Scientist: Which surface of the target does this antibody Fv cover?

Colleague: A charged, largely helical patch on a RidA family protein from Pseudomonadota, edged by loops. Every structure and binding outcome here is predicted, not measured.

Scientist: Numbering runs sequentially along each chain. The target is: MTFELKSIHPDPSQAHKMPYAPAVHIVGACDLMFISGATASALYHDHPHRDEEHVHPHAIEDQTKNAMEAIKSILDEVGASWKDVVKVTKYLTDIRDGDGMHRAMRPYFGDWRPASTMVCINQLSSPGARVELDMIVALPKKG

The starting heavy and light chains are: VH: EVQLVESGGGLVQPGGSLRLSCAASGLTLSNYEMRWVRQAPGKGLEWVSLIGGGGSTEYADSVKGRFIISRHNSKNILYLQMNSLRAEDTAVYFCARAGYNQGMDVWGQGTAVTVSA VL: DIQLTQSPSFLSASVGDRVTITCRASQGVYSDLAWYQQKPGRAPKLLIYAAKHLESGVPSRFSGSGSGTVFTLTISSLQPEDFATYYCQQYFIEPWTFGQGTKLEIK

Co-folded model of the target and the binder:
């Protein structure tokens, strides 16, 4: 019951230039886990949102760290690591925040570069949220 | 043809203020993360501050609360406002462009700041 | 903060020599390491980024290697214009930090 994540680079000599791989191929049998979008908001919060739940750090780096810590709690729950992340979707409200977001993500992923889509949108679900991340994770099959 | 030129350095008393400028040509500052790095006389390099393309800022602990990085996008000028200056802030100050996974590939020539009574 | 320690701090060598400078990080930085050359009264100049990739316009006698915690800068055949101070710098996590420098003098 083993699998391998294989980064696909048409030109491996330039792989260092990007915070993502052009593709990630899951080789072998695995389970998949889909992580819902995370912002700087707490993983669990009320609906409708209370005013105190809309207090986000100002800096994109701090918002990104909070989102990554929320995702880390999910990865820890299943015993997964950041190297098991196949795909990340990155939602920003200002595309110029991309470099700051990637800088804040770097310590979590290290040298691993998941497949990624980054887009800029008008607004996220909470006022003041500037980043939202979702992820697809490969896990070993049970048993 | 990419060039960064610092100005505004000089002699200032402890507790005083200075504003450094970094004029950019051949690049649009708001497309890049920009950094200030300083070098005390006879010493090594020390990061001071950054401003991201989206306007986010960070500061070294030694200057936090006293220095303010900013930029004027239409003038294409990066600034470092230095308040409550101390003798240990004496250094040549460089502005630099940072790229993803590239360190700092473009540097200005530096402007000297001396903090002395 | 990640401390970078360069060795040697001072090096004297002859034109044509092979020179190696080592940079050791207090914790792993993967390959997020740059090397700079600085001549007196001048700004630093980027030589190597991502541990081993030569910056455009840098002579091929310069090379970088290493990953994790130990990195080297090598000059394969020293030239008179290589007299300078060399700094390593990590850009893995904030704050970005520099080594203390290695001053290279020509005999």
């Amino acid at each position: 019951m083993t699998f391998e994540l294989k980064s696909i680079h048409p030109d491996p000599s330039q792989a260092h230039k990007m915070p993502y791989a052009p593709a990630v191929h899951i080789v072998g049998a695995c389970d998949l886990m889909f992580i819902s979008g995370a912002t700087a908001s707490a993983l669990y919060h009320d609906h409708p949102h209370r005013d105190e739940e809309h207090v986000h750090p100002h800096a994109i780096e701090d918002q990104t760290k909070n989102a990554m810590e929320a995702i880390k709690s999910i990865l820890d729950e299943v015993g997964a690591s950041w190297k098991d992340v196949v795909k990340v979707t990155k939602y920003l409200t200002d595309i110029r925040d991309g470099d700051g977001m990637h800088r804040a993500m770097r310590p979590y992923f290290g040298d691993w570069r998941p497949a990624s889509t980054m887009v800029c949108i008008n607004q996220l679900s909470s006022p003041g949220a500037r980043v939202e991340l979702d992820m697809i994770v490969a896990l070993p099959k049970k048993g | 043809e990419v060039q960064l030129v610092e100005s505004g350095g000089g002699l200032v008393q402890p507790g005083g203020s200075l504003r450094l400028s970094c004029a950019a040509s051949g690049l649009t500052l708001s497309n890049y993360e920009m950094r200030w790095v300083r070098q005390a006389p006879g010493k090594g390099l020390e990061w001071v501050s950054l401003i991201g393309g989206g306007g986010s800022t960070e500061y070294a602990d030694s200057v936090k609360g006293r220095f303010i990085i900013s930029r004027h996008n239409s003038k294409n000028i990066l600034y470092l406002q230095m308040n409550s200056l101390r003798a240990e802030d004496t250094a040549v100050y460089f502005c630099a462009r940072a790229g993803y996974n590239q360190g700092m590939d473009v540097w200005g020539q530096g402007t000297a700041v001396t903090v002395s009574a | 903060d990640i401390q970078l320690t360069q060795s040697p701090s001072f090096l004297s060598a002859s034109v044509g020599d092979r020179v190696t400078i080592t940079c050791r990080a207090s914790q792993g930085v993967y390959s997020d390491l740059a090397w700079y050359q600085q001549k007196p009264g001048r700004a630093p100049k980027l030589l190597i980024y991502a541990a081993k990739h030569l910056e455009s316009g840098v002579p091929s006698r310069f090379s970088g290697s290493g990953s994790g915690t130990v990195f080297t800068l090598t000059i394969s055949s020293l030239q008179p214009e290589d007299f300078a101070t060399y700094y390593c710098q990590q850009y893995f996590i904030e704050p970005w930090t520099f080594g203390q420098g290695t001053k290279l003098e020509i005999k």

For the first round, does heavy Arg35→Lys + heavy Gly53→Glu + light Phe92→Tyr tighten or loosen the modelled complex?

Colleague: It loosens it greatly, leaving no reliable pose. Originally, heavy Arg35 sits near the like-charged target Arg103, heavy Gly53 grazes target Arg96, and light Phe92 rests against target Arg106 and Pro107. The edits can't be separated, and the starting design stays the reference.

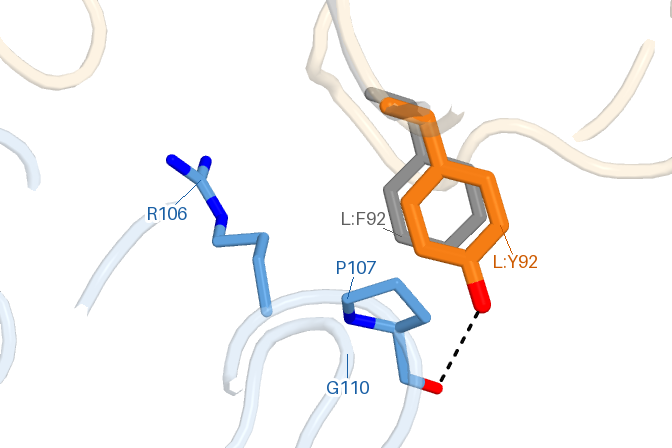
Light Phe92→Tyr by target Arg106, Pro107 and Gly110, with the old side chain gray, the new orange and target residues blue. In every panel, a dashed line is a polar contact in that particular model; the text goes by what most predictions agree on, which may be fewer bonds.

Scientist: Tell me what heavy Gly54→Arg + heavy Asn101→Ser + light Asp32→Asn + light Ala50→Glu does to predicted affinity.

Colleague: Lowers it sharply, with no dependable pose. Light Asp32 gives up the charge that pairs with target Arg106, while heavy Asn101 and light Ala50, both touching target His16, change too. Arginine may also crowd target Arg96 and Arg130, which heavy Gly54 brushes.

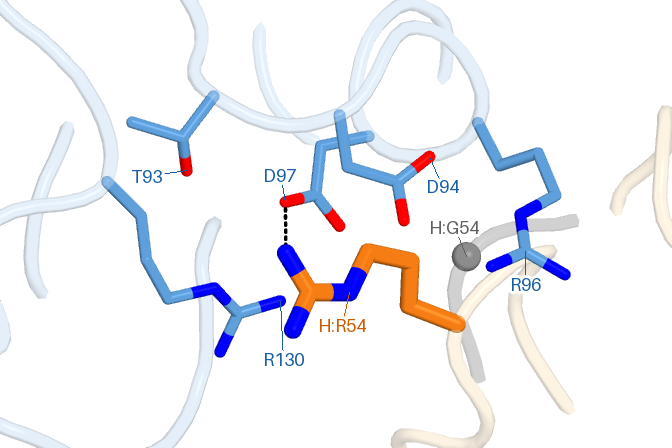
Heavy Gly54→Arg near target Asp94, Arg96, Asp97 and Arg130.

Scientist: Would heavy Ser30→Tyr + heavy Arg35→Lys + heavy Gly54→Ser + light Ser31→Asp hurt binding?

Colleague: Yes, it's predicted to hurt, and the pose becomes uncertain. Heavy positions 30 and 54 both grow beside target Arg96, and light Asp31 could repel target Asp111.

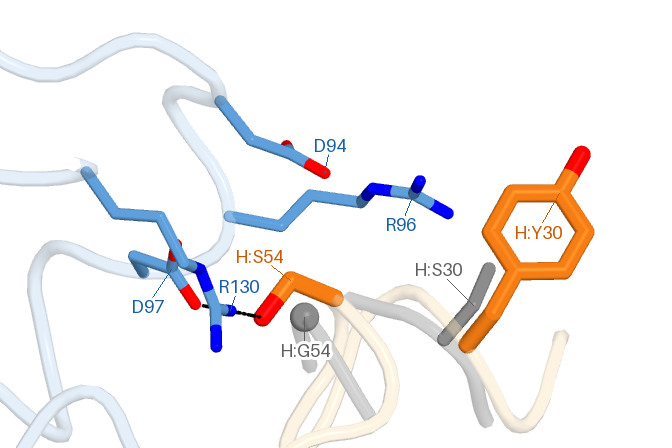
Heavy Gly54→Ser and Ser30→Tyr around target Asp94, Arg96, Asp97 and Arg130.

Scientist: How does heavy Glu33→Thr + heavy Gly54→Lys + heavy Tyr100→Leu + light Ile93→Val compare with the reference in predicted affinity?

Colleague: It falls far short, without a convincing pose. Threonine cannot keep heavy Glu33's salt bridge to target Arg103. That is one plausible cost, but the residues touching target Pro19 and Pro107 change as well.

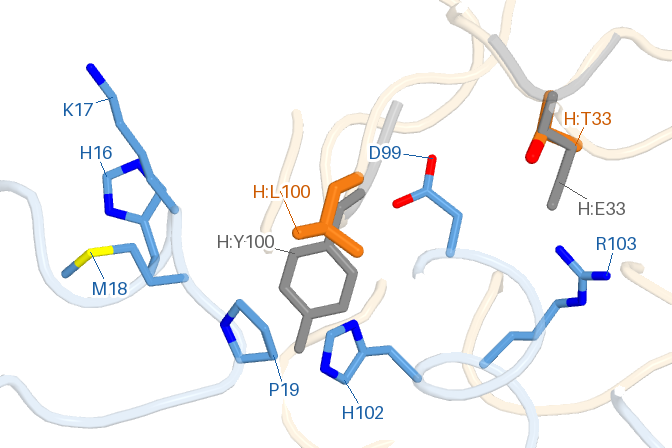
Heavy Tyr100→Leu and Glu33→Thr, overlaid on the earlier pose, with target Met18, Pro19 and Arg103.

Scientist: Does heavy Tyr100→Pro alone tighten or loosen the computed complex?

Colleague: It loosens it, and no clear pose emerges. This CDR-H3 tyrosine lies against target Lys17, Met18 and Pro19. Proline has less reach and constrains the backbone, probably distorting the loop.

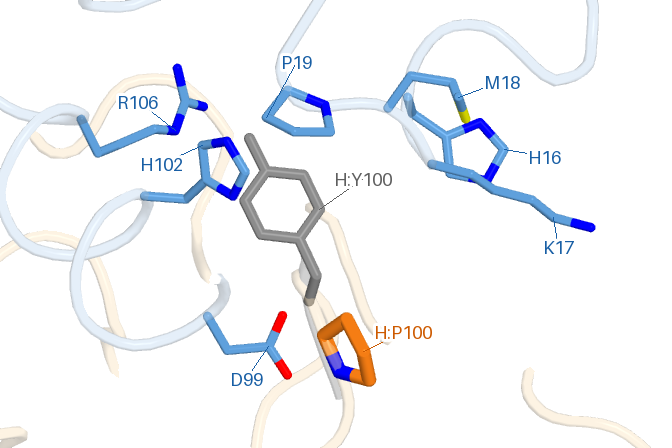
Heavy Tyr100→Pro beside target Lys17, Met18 and Pro19.

Scientist: What does heavy Glu33→Gln + heavy Gly54→Thr + heavy Glu58→Asp do to expected affinity?

Colleague: Lowers it steeply, with no trustworthy pose. Heavy position 58 stays acidic near target Glu61, heavy 33 loses the charge for target Arg103, and heavy 54 gains a branched side chain. Either of the last two could matter.

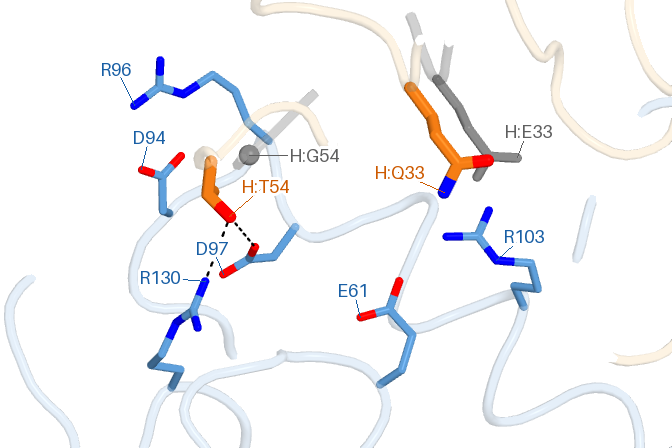
Heavy Gly54→Thr and Glu33→Gln with target Glu61, Arg96 and Arg103.

Scientist: Would heavy Tyr100→Phe + light His53→Tyr + light Glu55→Gln weaken binding?

Colleague: No real effect is predicted, so the reference stands. Heavy Phe100 keeps tyrosine's contacts and adds target His102, suggesting the hydroxyl is dispensable. Light Tyr53 preserves the hydrogen bond and packing with target His16, and light position 55 has no lasting contact either way.

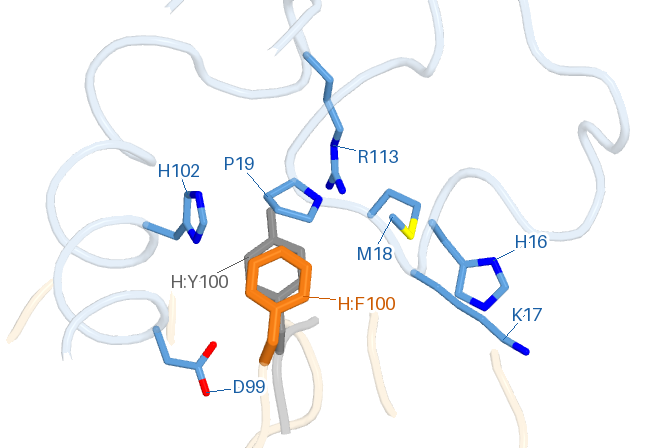
Heavy Tyr100→Phe among target Lys17, Met18, Pro19 and His102.

Scientist: How does heavy Leu50→Phe + heavy Gly53→Glu + heavy Glu58→Asn + light His53→Val compare in modelled affinity?

Colleague: It falls well below the reference and has no settled pose. Light Val53's side chain cannot hydrogen-bond to target His16, and added bulk in CDR-H2 may outweigh any relief from removing the acid near target Glu61.

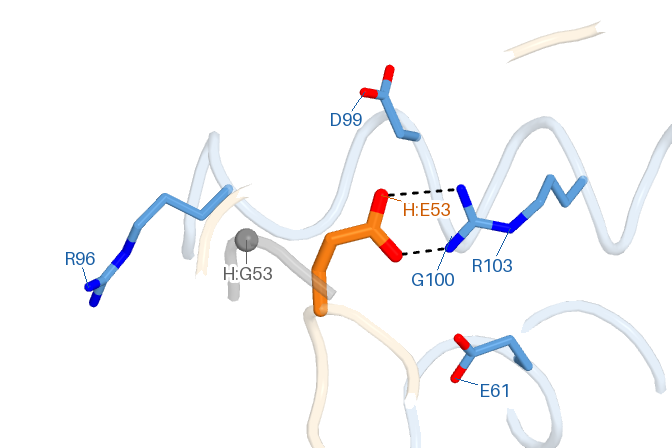
Heavy Gly53→Glu near target Glu61, Arg96 and Asp99.

Scientist: In the model, does heavy Gly54→Gln + heavy Glu58→Ser + light Tyr30→Ser + light Ile93→Trp tighten or loosen the complex?

Colleague: It loosens it severely, leaving the placement unresolved. Serine removes the light-chain ring lying on target Gly110 and Asp111, tryptophan may be too big against target Pro107, and heavy Gly54 is again replaced.

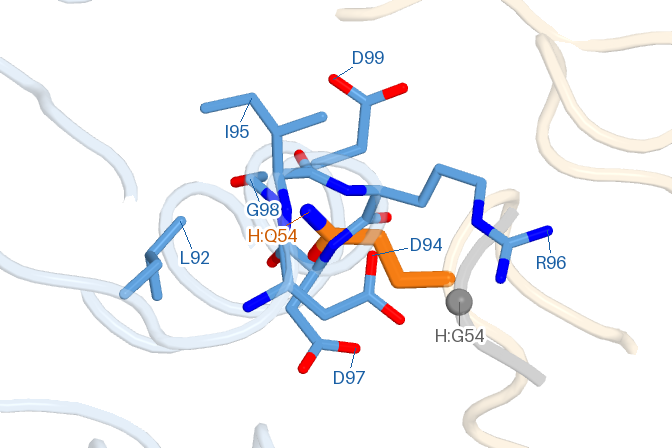
Heavy Gly54→Gln, overlaid on the earlier pose, by target Asp94, Arg96 and Asp97.

Scientist: Tell me what heavy Ser30→Val + heavy Asn101→Met + light Asp32→His does to predicted affinity.

Colleague: Raises it, making this the new reference. Heavy Val30 packs against target Arg96, which serine only skimmed. Heavy Met101 trades a hydrogen bond to target His16's backbone for packing against Met18 and Pro19. Light His32 replaces the salt bridge to target Arg106 with packing. Meanwhile, heavy Tyr100 shifts from target Lys17 and Met18 toward Asp99 and His102. Closer packing seems to repay the lost polar bonds, though no single edit can take credit.

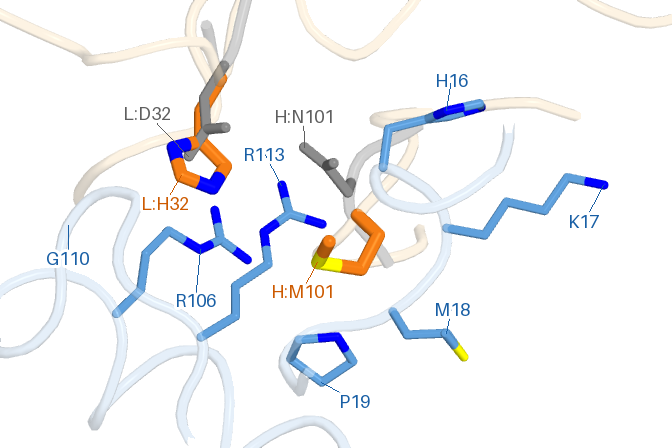
Heavy Asn101→Met and light Asp32→His with target Met18, Pro19 and Arg106.

Scientist: Would heavy Tyr100→Leu, by itself now, hurt binding?

Colleague: No, it's predicted to help, and it becomes the reference. Leucine loses tyrosine's hydrogen bond to target His102 but keeps packing against Pro19, Asp99, His102 and Arg103, and adds packing on Arg106. Heavy Gly54's backbone also gains a hydrogen bond to target Arg130. A compact hydrophobic side chain apparently fits well here. Its earlier poor showing may reflect the accompanying edits or the different background.

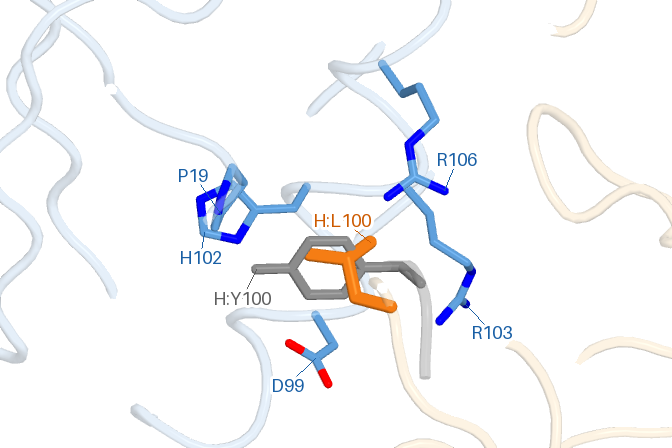
Heavy Tyr100→Leu among target Pro19, Asp99, His102, Arg103 and Arg106.

Scientist: How does heavy Gly54→Glu + light Ser31→Asp + light Tyr91→Leu + light Glu94→Arg compare in computed affinity?

Colleague: It trails the reference badly, with no credible pose. Light Glu94's salt bridge to target Arg103 gives way to a like-charge pairing. The edits may also disturb backbone hydrogen bonds from heavy Gly54 to target Arg96 and Arg130, and from light Tyr91 to target Arg106.

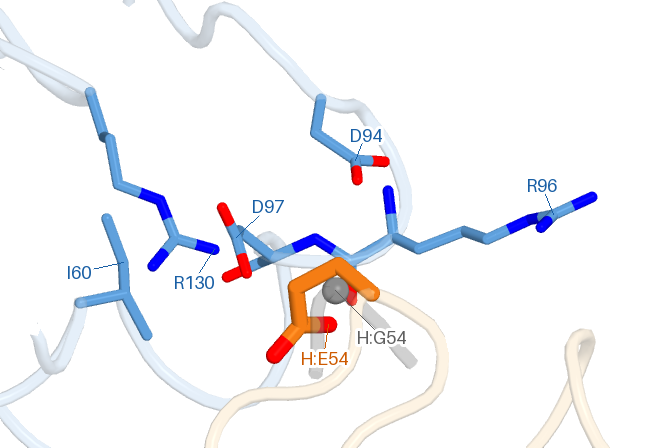
Heavy Gly54→Glu, overlaid on the earlier pose, near target Asp94, Arg96 and Arg130.

Scientist: Does heavy Gln102→Glu + light Tyr30→Phe + light Ile93→Arg tighten or loosen the modelled complex?

Colleague: Neither, so the reference holds. Light Phe30 still covers target Gly110 and Asp111, light Arg93 still meets target Pro107, and heavy position 102 has no persistent contact. New hydrogen bonds from light Ser31 and His32 to target Asp111 and Gly110 perhaps offset heavy Leu100's lost packing on target Arg103 and Arg106.

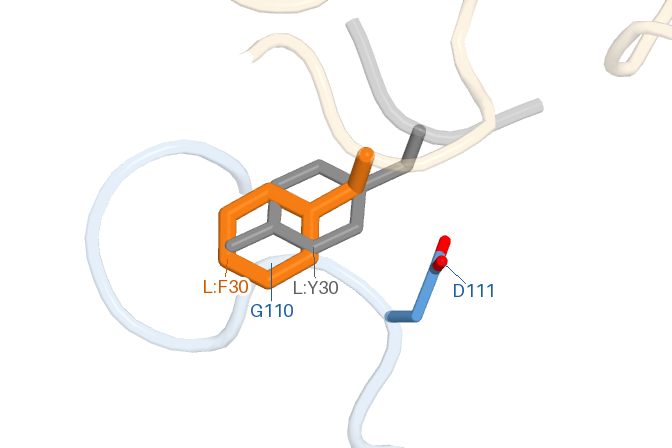
Light Tyr30→Phe against target Gly110 and Asp111.

Scientist: What does heavy Ala98→Leu + light Tyr30→Phe + light Ile93→Arg do to predicted affinity?

Colleague: Lowers it drastically, and the pose is no longer reliable. Both light edits were just tolerated, albeit alongside heavy Glu102, so suspicion falls on heavy Leu98. The alanine has no stable target contact, so contacts don't explain this; extra bulk might reshape CDR-H3.

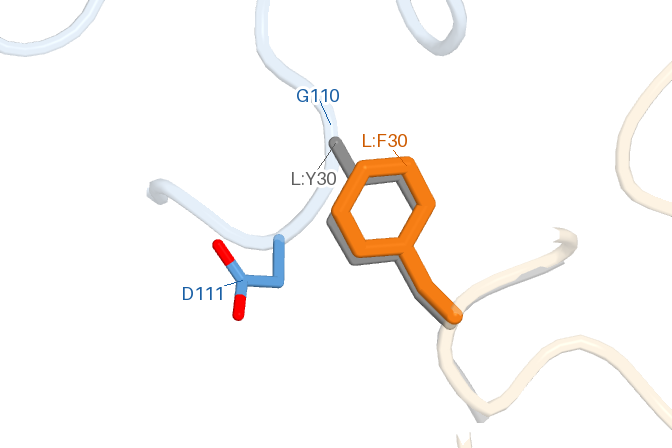
Light Tyr30→Phe, overlaid on the earlier pose, at target Gly110 and Asp111.

Scientist: Would heavy Asn31→Asp + heavy Gly99→Leu + heavy Gln102→Glu + light Tyr30→Phe hurt binding?

Colleague: No, the prediction is that it helps, and all these edits enter the reference. Heavy Asp31 forms a salt bridge with target Arg96, which asparagine hardly reached. Light Phe30 keeps its contacts, and light Phe92 gains target Gly110. The salt bridge is an appealing explanation, but heavy Leu99 and Glu102 could contribute indirectly despite making no regular contact.

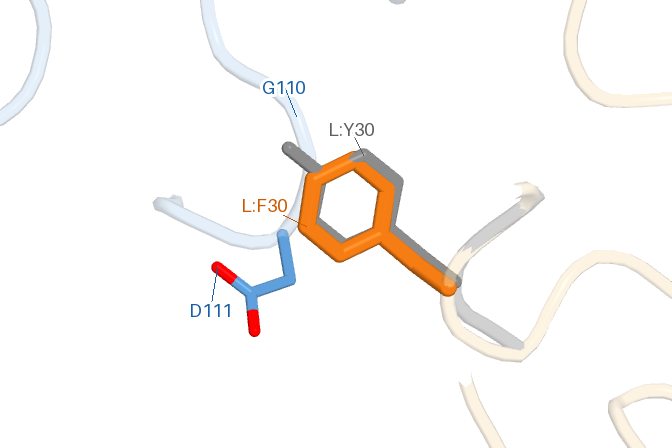
Light Tyr30→Phe beside target Gly110 and Asp111.

Scientist: How does heavy Gly53→Met + light Phe30→Leu + light Tyr91→Ile compare in expected affinity?

Colleague: It falls far behind the reference, lacking a dependable pose. The light chain loses aromatic rings at position 30, over target Gly110 and Asp111, and at 91, whose backbone bonds to target Arg106. Heavy Met53 may also crowd target Arg96.

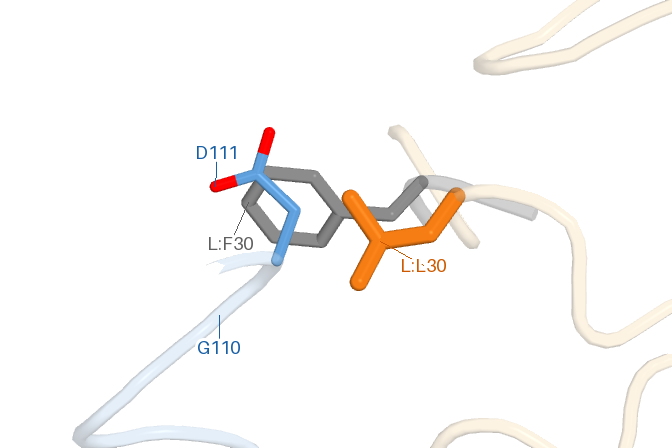
Light Phe30→Leu next to target Gly110 and Asp111.

Scientist: Which design comes out best overall?

Colleague: The one carrying heavy Ser30→Val + Asn31→Asp + Gly99→Leu + Tyr100→Leu + Asn101→Met + Gln102→Glu and light Tyr30→Phe + Asp32→His. Its predicted binding is far better than the start's, with moderate confidence in the interface. Its sequence is: VH: EVQLVESGGGLVQPGGSLRLSCAASGLTLVDYEMRWVRQAPGKGLEWVSLIGGGGSTEYADSVKGRFIISRHNSKNILYLQMNSLRAEDTAVYFCARALLMEGMDVWGQGTAVTVSA VL: DIQLTQSPSFLSASVGDRVTITCRASQGVFSHLAWYQQKPGRAPKLLIYAAKHLESGVPSRFSGSGSGTVFTLTISSLQPEDFATYYCQQYFIEPWTFGQGTKLEIK

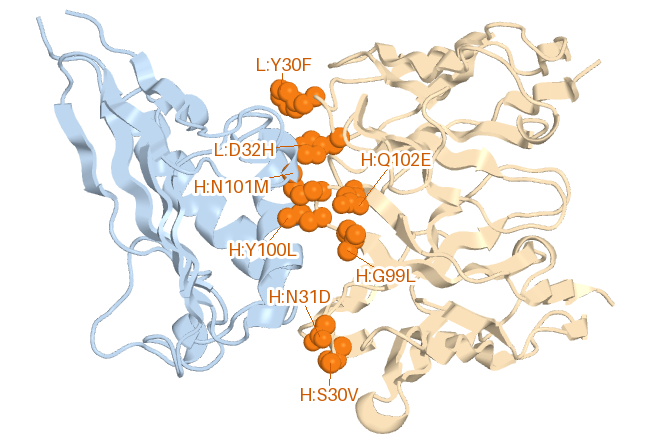
The final complex, with the target pale blue, the binder pale orange and side chains changed from the start as orange spheres.

Scientist: So what does this target want from a binder?

Colleague: The predictions favor both charge pairing and packing around its arginines. Heavy Val30 and Asp31 serve target Arg96, heavy Glu33 and light Glu94 pair with target Arg103, and light His32 and Phe92 lie against target Arg106. They also favor hydrophobic heavy Leu100 and Met101 around target Pro19, an aromatic at light 30, and a hydrogen-bonding ring at light 53 for target His16.

They disfavor proline at heavy 100 and probably bulk at heavy 98. Every variant replacing heavy Gly53, heavy Gly54 or either acid paired with target Arg103 also fares worse. Those edits never come alone, so keeping these residues is a sensible precaution rather than a demonstrated requirement.